# Fitting a nanobody to ribosomal protein uL13

A protein surface rich in arginine and lysine poses a double problem for a binder. These side chains end in positive charges that need water or a polar partner, yet their long stems are greasy. The largely helical site considered here, on large ribosomal subunit protein uL13 from Saccharolobus solfataricus, mixes such residues with small polar and hydrophobic ones.

The structures and effects described below are predictions from a structural model, plausible but never checked by experiment.

Target sequence: MSTQVQEQVVIINAEGQILGRMASNVVRLLKEGKKVIIVNGEKAVISGEKNRVIESYKLLLTVKTLFNPYRNGIRRPRSPINIVKRTIRGMLPKSSKGRRMLKNVKIYVGVPKEFEGRQFIKFPDSDVSRLKGKYVTVEVVSKELGWSG

Starting nanobody: QLQLQESGPGLVKPSETLSLTCTVSGGSVDSIDYYWGWIRQPPGKGLEWIGHIYYGEGTNYNPSLENRVTISVDTSKNQFSLKLSSVTAADTAVYYCARGDVFEGGPSPHYFDYRGQGTLVTVSS

Co-folded model of the target and the binder:
């Protein structure tokens, strides 16, 4: 018996973590076979001026018109969970392997009670202190895209 | 020093596929630190993000174009490419290849930290 399931789960505190770099590190963990839990997903940060960041996310999240017969209307990933998850998804292969890796990620707003008192990690190379310019939180972007909380 | 150089036909007939290649020198297309992408500027209009690719595998495309766009990487030639199918006159633009730093965050034109000189592609019968 060589498998220790508890050692394969990593809990990330996204507060003050640069979203793109944190996502890159999460992808590395997923490729190592780890399961990843992200708490405080709404407190991750995105480099850039607030209005330009929001406009770029509006472009990314533009949905087909309400008259698209192949969809039930508009799907807009406006929640912090969806913003973080789509960032990670965009870094994974578009294959069954990539889809399996994505299933090993769970993202939360805030810290769920079941994880209170657990040890969280942060990636030092993703810390917001490494930014030299403006930034905005995922929460701010999500609310500007219509998320109510 | 990083250089990005677009190549491909400057004239494409309507309904055909626009195909461009970006040759990267002074850097590597299979770096985990960068996105590799395409933007364009139609005449008299602002920049429009087309899409990008991460580590040869992760793709993100502008939703308005996603049905017609493919971005891919050839690591052996240190190149990445754009194919835009079923072109019309509306696809006439200056096309730029670009690099974006994952430390700087999102998949938009203002997040690219380096861009090529651009190449005009005209769609005309």
């Amino acid at each position: 018996m060589s498998t220790q399931v508890q050692e394969q789960v990593v809990i990330i505190n996204a507060e003050g973590q640069i979203l793109g770099r944190m996502a890159s590190n999460v992808v590395r963990l997923l490729k190592e076979g780890k399961k990843v839990i992200i708490v405080n997903g709404e407190k991750a940060v995105i480099s850039g001026e607030k209005n330009r960041v929001i406009e770029s996310y509006k472009l990314l999240l533009t949905v087909k018109t309400l008259f698209n017969p192949y969809r039930n209307g508009i799907r807009r990933p406006r929640s912090p969970i969806n913003i973080v998850k789509r960032t990670i998804r965009g870094m994974l292969p578009k294959s069954s392997k990539g889809r399996r890796m994505l299933k090993n990620v769970k993202i939360y707003v805030g810290v769920p009670k079941e994880f209170e008192g657990r040890q969280f990690i942060k990636f030092p190379d993703s810390d917001v202190s490494r930014l030299k310019g403006k930034y905005v939180t995922v929460e701010v972007v999500s609310k500007e895209l219509g998320w109510s909380g | 020093q990083l250089q990005l150089q677009e190549s491909g036909p400057g004239l494409v007939k309507p309904s055909e596929t626009l195909s461009l290649t970006c040759t990267v020198s002074g850097g590597s297309v299979d770096s985990i630190d960068y996105y590799w992408g395409w933007i364009r500027q139609p005449p008299g209009k602002g920049l429009e993000w087309i899409g990008h690719i991460y580590y040869g595998e992760g793709t993100n495309y502008n939703p308005s174009l996603e049905n017609r766009v493919t971005i891919s990487v050839d690591t052996s030639k240190n190149q990445f490419s754009l194919k835009l199918s079923s072109v019309t006159a509306a696809d006439t633009a200056v096309y730029y290849c670009a690099r974006g730093d994952v430390f700087e965050g999102g998949p938009s034109p203002h997040y690219f930290d380096y861009r090529g000189q651009g190449t005009l592609v005209t769609v005309s019968s």

Residues are numbered sequentially along each chain, without an antibody numbering scheme. All mutations were in the nanobody's binding loops, CDR1 to CDR3. Each variant was made from the running best and compared with it, beginning with the starting nanobody, which had no reliable pose on the target.

Variant 1. Gly105Ala added a methyl group in CDR3, at a glycine with no assignable contacts. The variant was predicted to bind just as poorly as the start and was set aside. It still lacked a dependable pose, so it revealed little about this position.

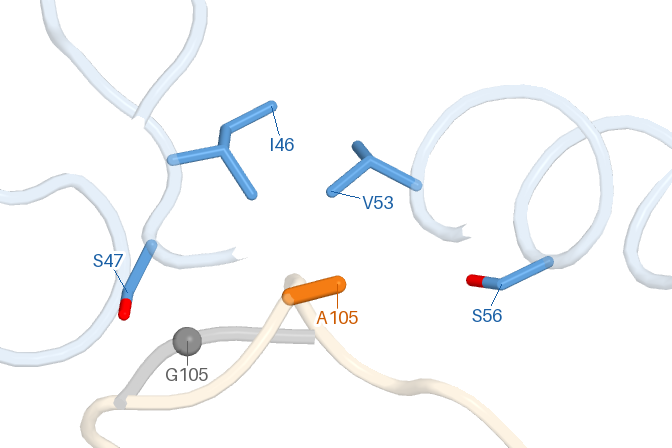
Gly105Ala, with the old residue in gray, the new one in orange, and target Ile46, Ser47, Val53 and Ser56 in blue. Here and below, any dashes link polar atoms that lie close in one sampled model; the text goes by what most predictions agree on, which may be fewer bonds.

Variant 2. Tyr54Phe removed a hydroxyl from a CDR2 ring that likewise had no defined partner. The change was computed to be about neutral and was not kept. Neither version could be placed on the target with confidence.

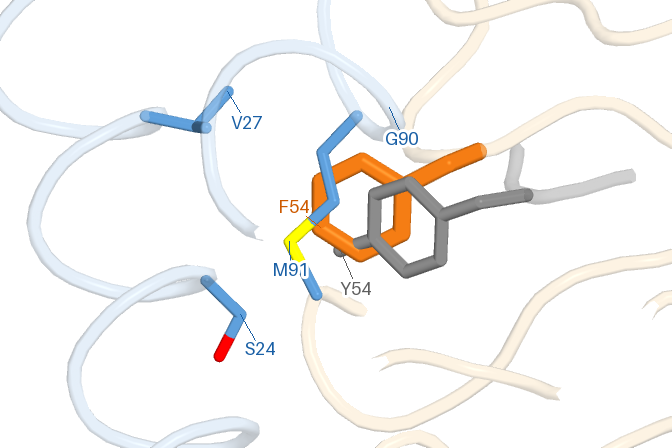
Tyr54Phe with target Ser24, Val27, Gly90 and Met91.

Variant 3. Asp33Arg in CDR1 came with Phe103Glu and Pro107Gly in CDR3, all at positions without established contacts. This combination was predicted to bind far better and became the running best. A defined pose emerged, in which Glu103 formed a salt bridge with target Arg21, lay against target Ile18 and Arg21, and shared a backbone-to-backbone hydrogen bond with target Ser47. Gly107 grazed target Tyr57, while Arg33 sat near the like charge of target Arg21. Charge pairing and a more flexible loop may both have helped, but this variant could not separate them.

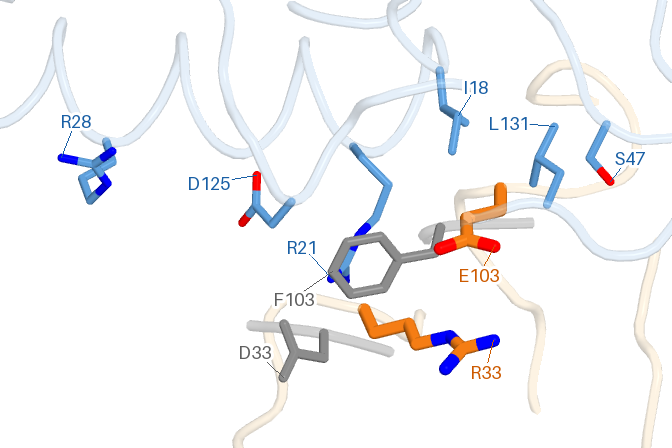
Phe103Glu and Asp33Arg with target Ile18, Arg21, Arg28, Ser47 and Asp125.

Variant 4. Val102Ala, Glu103Phe and Gly106Pro altered CDR3. Val102 had rested on target Gly20 and Met91, Glu103 had paired with target Arg21, and the Gly106 backbone had hydrogen-bonded to target Tyr57. The set was expected to reduce affinity and was dropped. Phe103 lay against target Arg21 and Ser24, but Ala102 and Pro106 made only glancing contacts. New interactions elsewhere apparently did not repay the lost packing and polar bonds.

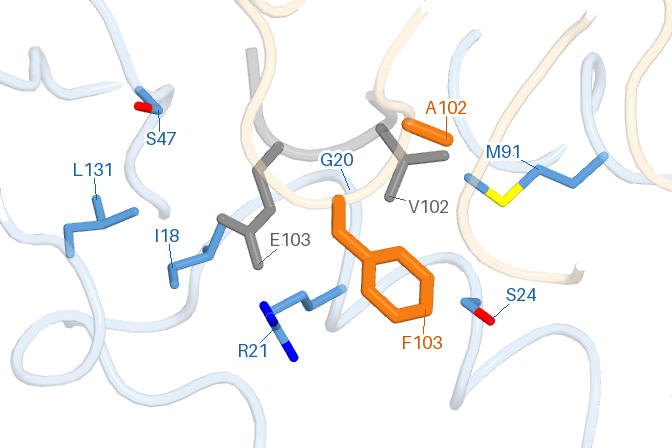
Glu103Phe and Val102Ala with target Gly20, Arg21, Ser24 and Met91.

Variant 5. Glu103Ile, Gly106Trp and Ser108Tyr replaced the same glutamate and glycine, plus a CDR3 serine that brushed target Ser56. Predicted binding was far worse, and the running best stood. No reliable pose remained, perhaps because the loop lost its charge pair while taking on two bulky rings.

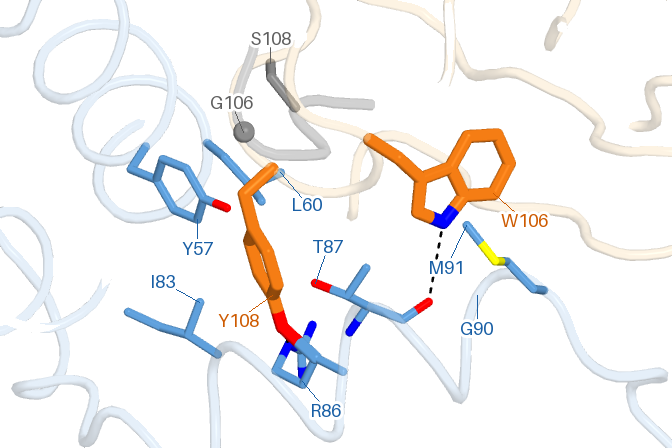
Ser108Tyr and Gly106Trp with target Tyr57, Leu60, Thr87 and Met91.

Variant 6. Val102Tyr, Glu104Ser and His110Val changed CDR3 residues that had, respectively, packed against target Gly20 and Met91, grazed target Ser47, and leaned on target Leu59. Affinity was expected to stay about the same, so none was kept. Tyr102 added contact with target Thr87 and a backbone hydrogen bond to target Gly20, and Val110 reached target Ser56. However, binder Glu103 lost its salt bridge, so gains and losses may have cancelled.

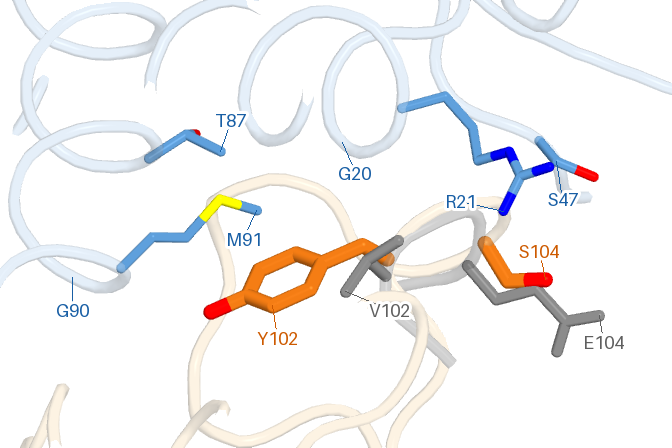
Val102Tyr and Glu104Ser with target Gly20, Arg21, Ser47, Thr87 and Met91.

Variant 7. Gly58Tyr put a large ring on a CDR2 glycine that lightly touched target Gly90, Met91 and Leu92. It was computed to be strongly unfavorable and was discarded. The nanobody no longer had a dependable pose, suggesting that this close approach left no room for the ring.

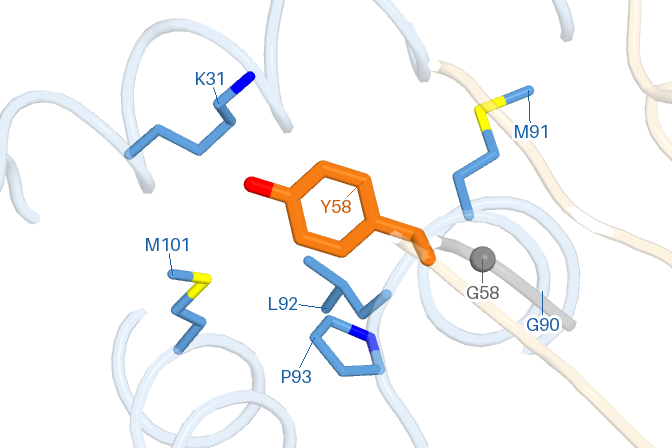
Gly58Tyr with target Gly90, Met91, Leu92 and Pro93.

Variant 8. Glu57Gly removed a CDR2 side chain that formed a salt bridge with target Lys31 and rested on target Pro93. The variant was predicted to bind far better and became the running best. Gly57 only skimmed target Met91, Leu92 and Pro93, but the pose shifted. The backbone of binder Ile32 now hydrogen-bonded to target Ser24, binder Arg33 packed against target Arg21, and binder Tyr54 met target Gly90, although binder Asn60 and Pro109 lost contacts. A small, flexible residue probably allowed a fit worth more than the salt bridge.

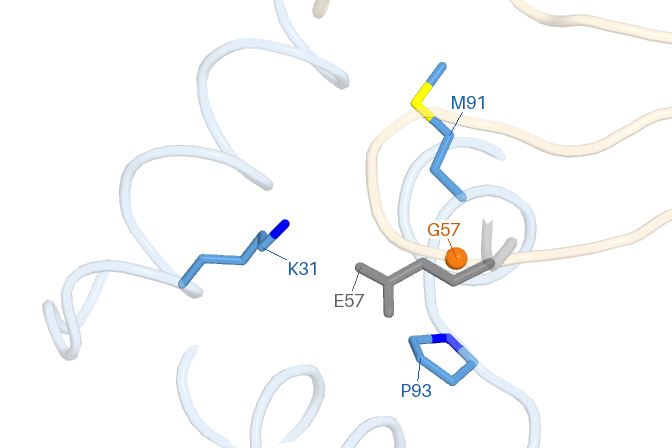
Glu57Gly with target Lys31, Met91 and Pro93.

Variant 9. Tyr55Phe took the hydroxyl off a CDR2 ring lying against target Arg28 and Lys31. It was expected to enhance affinity slightly and was carried forward. Phe55 kept those partners and added target Val27, while binder Ile32 settled against target Arg28. This patch, plausibly formed by the greasy stems of the basic residues, seemed to need only the ring.

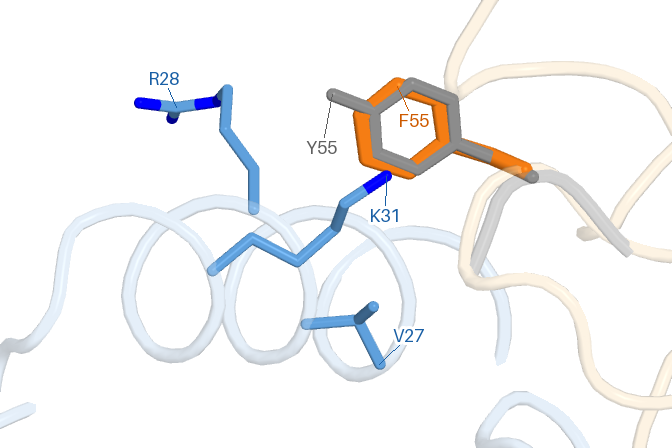
Tyr55Phe with target Val27, Arg28 and Lys31.

Variant 10. Ile32Tyr, Tyr54Phe and Gly107Pro changed all three loops. Ile32 had engaged target Ser24 and Arg28, Tyr54 had covered target Gly90 and Met91, and Gly107 had skimmed target Ser56, Tyr57 and Leu60. Together they were computed to be unfavorable and were dropped. Yet Tyr32 gained a hydrogen bond to target Asp125, Phe54 kept its partners, and Pro107 packed more closely. The contacts did not explain the decline, though proline may have strained the loop.

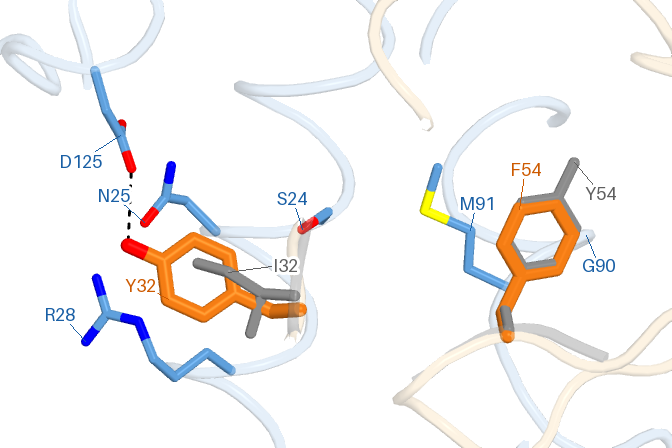
Ile32Tyr and Tyr54Phe with target Ser24, Arg28, Gly90, Met91 and Asp125.

Variant 11. Thr59Gln lengthened a CDR2 residue in faint contact with target Gly90 and Lys94. Predicted binding hardly moved, and threonine stayed. Gln59 only brushed target Lys94, while binder Asn60 and Gly105 gained hydrogen bonds and binder Ile32 lost its packing, apparently an even trade.

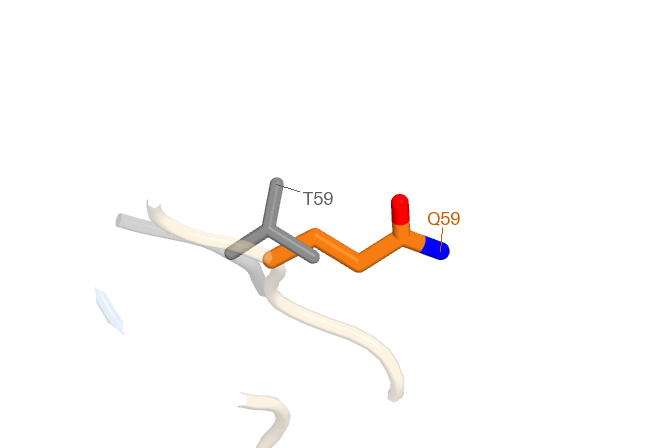
Thr59Gln, with no target residue near enough to be drawn.

Variant 12. Gly105Ala was tried again, now at a glycine with no consistent contact in an established pose. This time it was computed to be slightly favorable, and it joined the running best. Ala105 lightly touched target Gly20, Tyr57, Thr87 and Met91, and the backbone of binder Ser108 gained a hydrogen bond to target Ser56. The methyl may have filled a small gap or steadied the loop, benefits that would count only once the nanobody was seated.

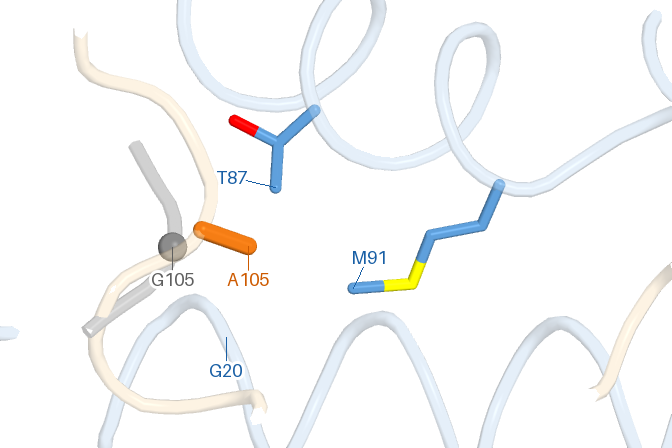
Gly105Ala with target Gly20, Thr87 and Met91.

Variant 13. Gly58Ser, Glu104Tyr and Ser108Leu were combined. The backbones of Gly58 and Ser108 had hydrogen-bonded to target Met91 and Ser56, respectively, while Glu104 had no regular partner. The variant was predicted to bind far worse and was set aside. Ser58 found hydrogen bonds to target Gly90, Leu92 and Lys94, Tyr104 met target Ser47, and Leu108 met target Arg52. But the original backbone bonds vanished and binder Phe55 left target Arg28 and Lys31, suggesting that added bulk had displaced CDR2.

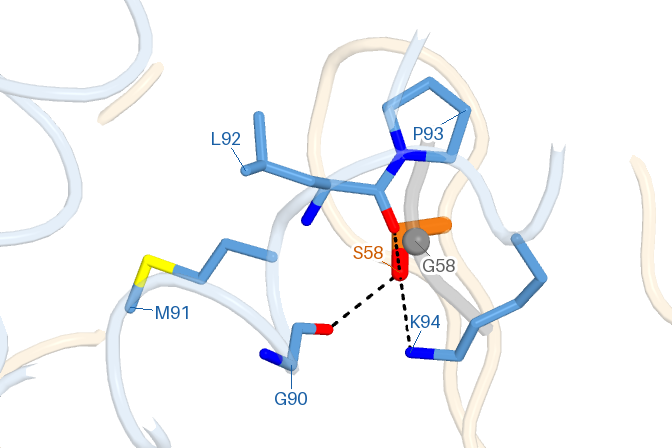
Gly58Ser with target Gly90, Met91, Leu92 and Lys94.

Variant 14. Thr59Trp and Gly106Tyr enlarged residues that only grazed the target, near its Lys94 and Tyr57 respectively, while Val102Asp replaced a valine nestled against target Gly20, Arg21 and Ser24. The trio was expected to reduce affinity sharply and was not kept. No trustworthy pose survived. Burying a charge or crowding in large rings could each have been responsible.

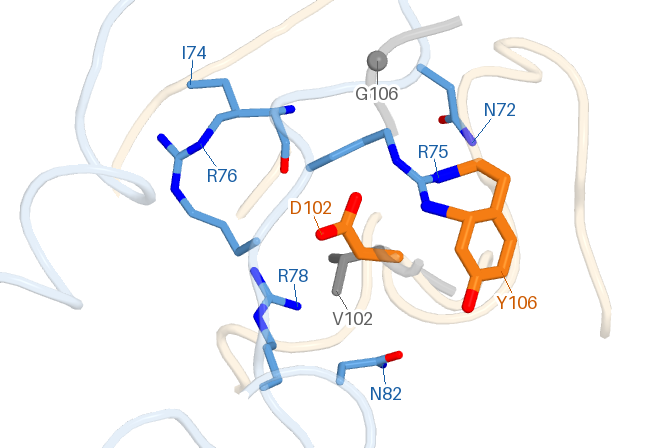
Val102Asp and Gly106Tyr, with the old binder laid onto the new pose, beside target Asn72, Ile74, Arg75, Arg76 and Arg78.

Variant 15. Glu103Phe, alone this time, replaced the glutamate that paired with target Arg21 and rested on target Ser47. The variant was predicted to bind worse, so glutamate remained. Phe103 packed against target Arg21, Ser47 and Leu131, and binder Asp101 took over the salt bridge. Even with that compensation, an acid seemed to suit this spot better than a ring.

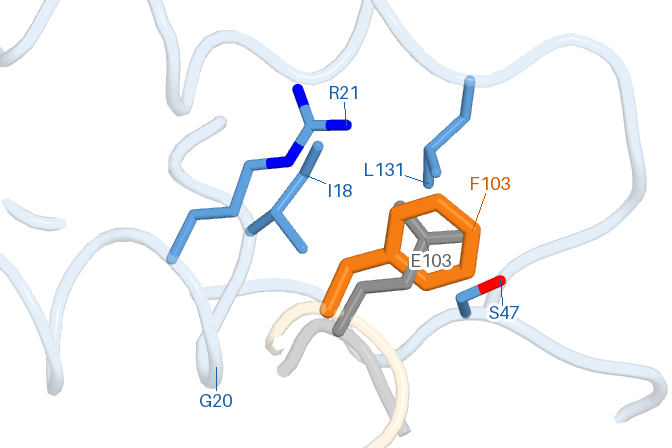
Glu103Phe with target Arg21, Ser47 and Leu131.

Variant 16. Tyr54Leu, Glu104Ile and Ser108Trp replaced the ring over target Gly90 and Met91, an unengaged glutamate, and the serine bonded to target Ser56. The set was computed to be strongly unfavorable and was discarded. Trp108 reached target Leu60, Thr87 and Gly90 but lacked the backbone bond, Leu54 held only target Met91, and Ile104 brushed target Ser47. Binder Ile32 and Phe55 also lost packing, so the new hydrophobic contacts probably came at the expense of the overall fit.

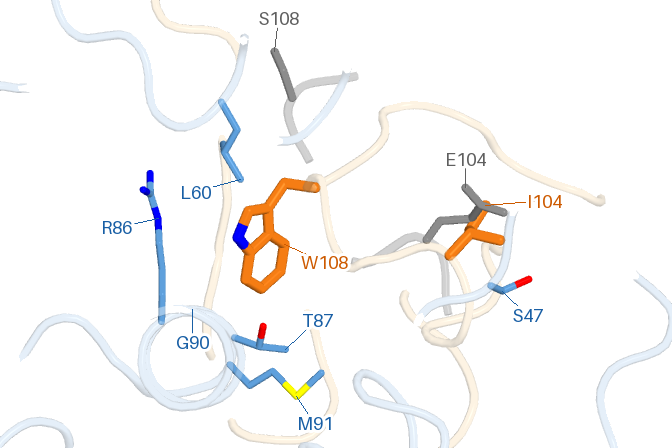
Ser108Trp and Glu104Ile, with the old binder laid onto the new pose, beside target Ser47, Leu60, Thr87 and Gly90.

Variant 17. Arg33Asp, Phe55Tyr and Glu103Phe restored three starting residues. Arg33 and Glu103 had both contacted target Arg21, and Phe55 had lain on target Arg28 and Lys31. These mutations were expected to reduce affinity and were dropped. Asp33 formed a salt bridge with target Arg21 but approached the like charge of target Asp125, Tyr55 kept the ring's contacts, and Phe103 packed against target Ser47 and Leu131. The decline resembled that from Glu103Phe alone, leaving the preferred charge at binder position 33 unresolved.

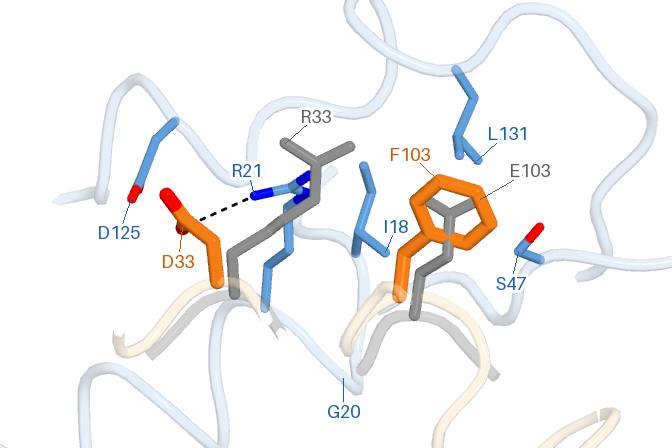
Glu103Phe and Arg33Asp with target Arg21, Ser47, Asp125 and Leu131.

Variant 18. Ile32Trp enlarged the CDR1 residue that leaned on target Arg28 and hydrogen-bonded to target Ser24. It was computed to be roughly neutral, and isoleucine stayed. Trp32 packed against target Arg21, Asn25 and Asp125 instead and kept the hydrogen bond, probably because that bond came from the backbone.

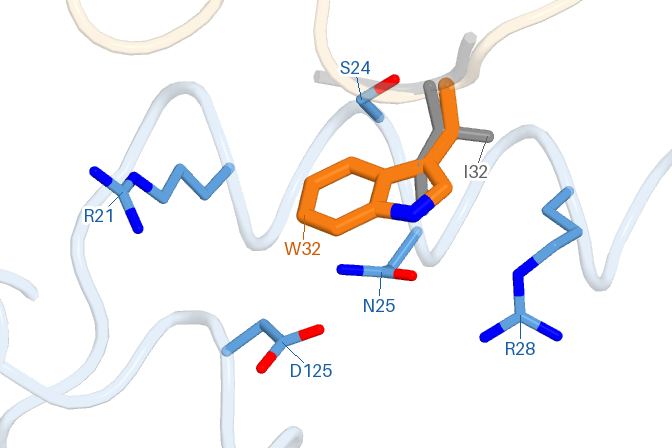
Ile32Trp with target Arg21, Ser24, Asn25, Arg28 and Asp125.

Variant 19. Phe55Val swapped the ring on target Arg28 and Lys31 for a short, branched side chain. The variant was predicted to bind far worse and was not kept. Val55 made no lasting contact, and binder Ile32, Tyr54 and Ser108 lost interactions, despite some gains elsewhere. Valine was probably too short to reach a patch that helped hold the whole pose.

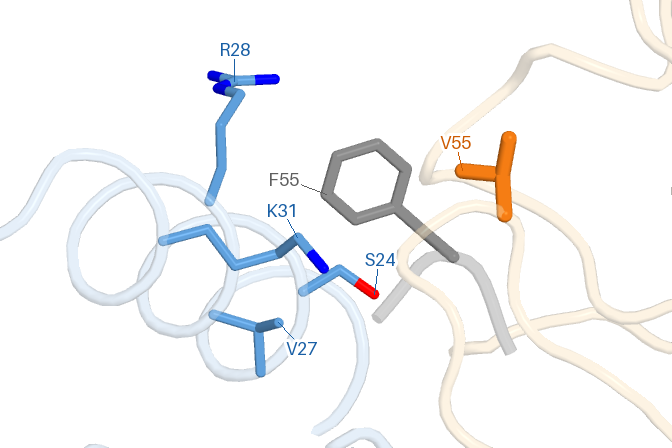
Phe55Val with target Ser24, Val27, Arg28 and Lys31.

The best design overall was variant 12, which was predicted to bind far better than the start and had a confidently modelled interface. It carried Asp33Arg, Tyr55Phe, Glu57Gly, Phe103Glu, Gly105Ala and Pro107Gly.

Final nanobody: QLQLQESGPGLVKPSETLSLTCTVSGGSVDSIRYYWGWIRQPPGKGLEWIGHIYFGGGTNYNPSLENRVTISVDTSKNQFSLKLSSVTAADTAVYYCARGDVEEAGGSPHYFDYRGQGTLVTVSS

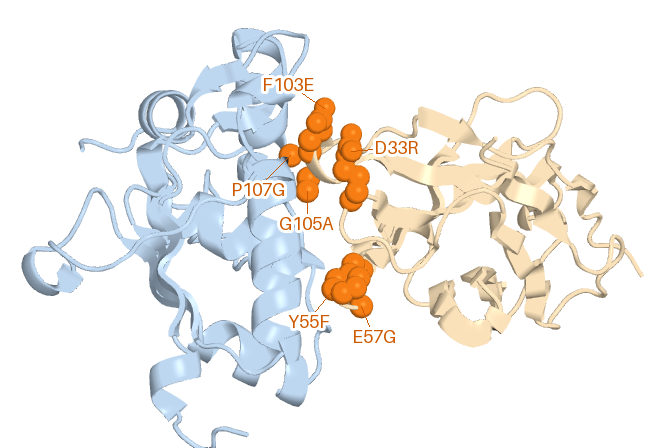
The final complex, with the target in pale blue, the binder in pale orange, and side chains that differ from the start as orange spheres.

For this target, the predictions favored a few well-placed side chains on otherwise compact loops. In CDR2, that meant an aromatic ring at position 55 against target Arg28 and Lys31, with phenylalanine slightly ahead of tyrosine, and glycines at 57 and 58 beside target Met91. In CDR3, they favored glutamate at 103 next to target Arg21 and, modestly, alanine at 105. Binder Tyr54 and Val102 supplied further packing, and the backbones of binder Ile32 and Ser108 bonded to target Ser24 and Ser56, though the side-chain needs at these positions were less clear.

The predictions argued against shrinking binder residue 55, putting a large side chain at 58, or replacing the acid at 103 with a hydrophobic residue. Bulk at binder positions 106 and 108 also fared badly, although it was tried only alongside other mutations. Extra contacts, even salt bridges, did not reliably improve predicted binding, which seemed to depend more on how the loops sat together against the target.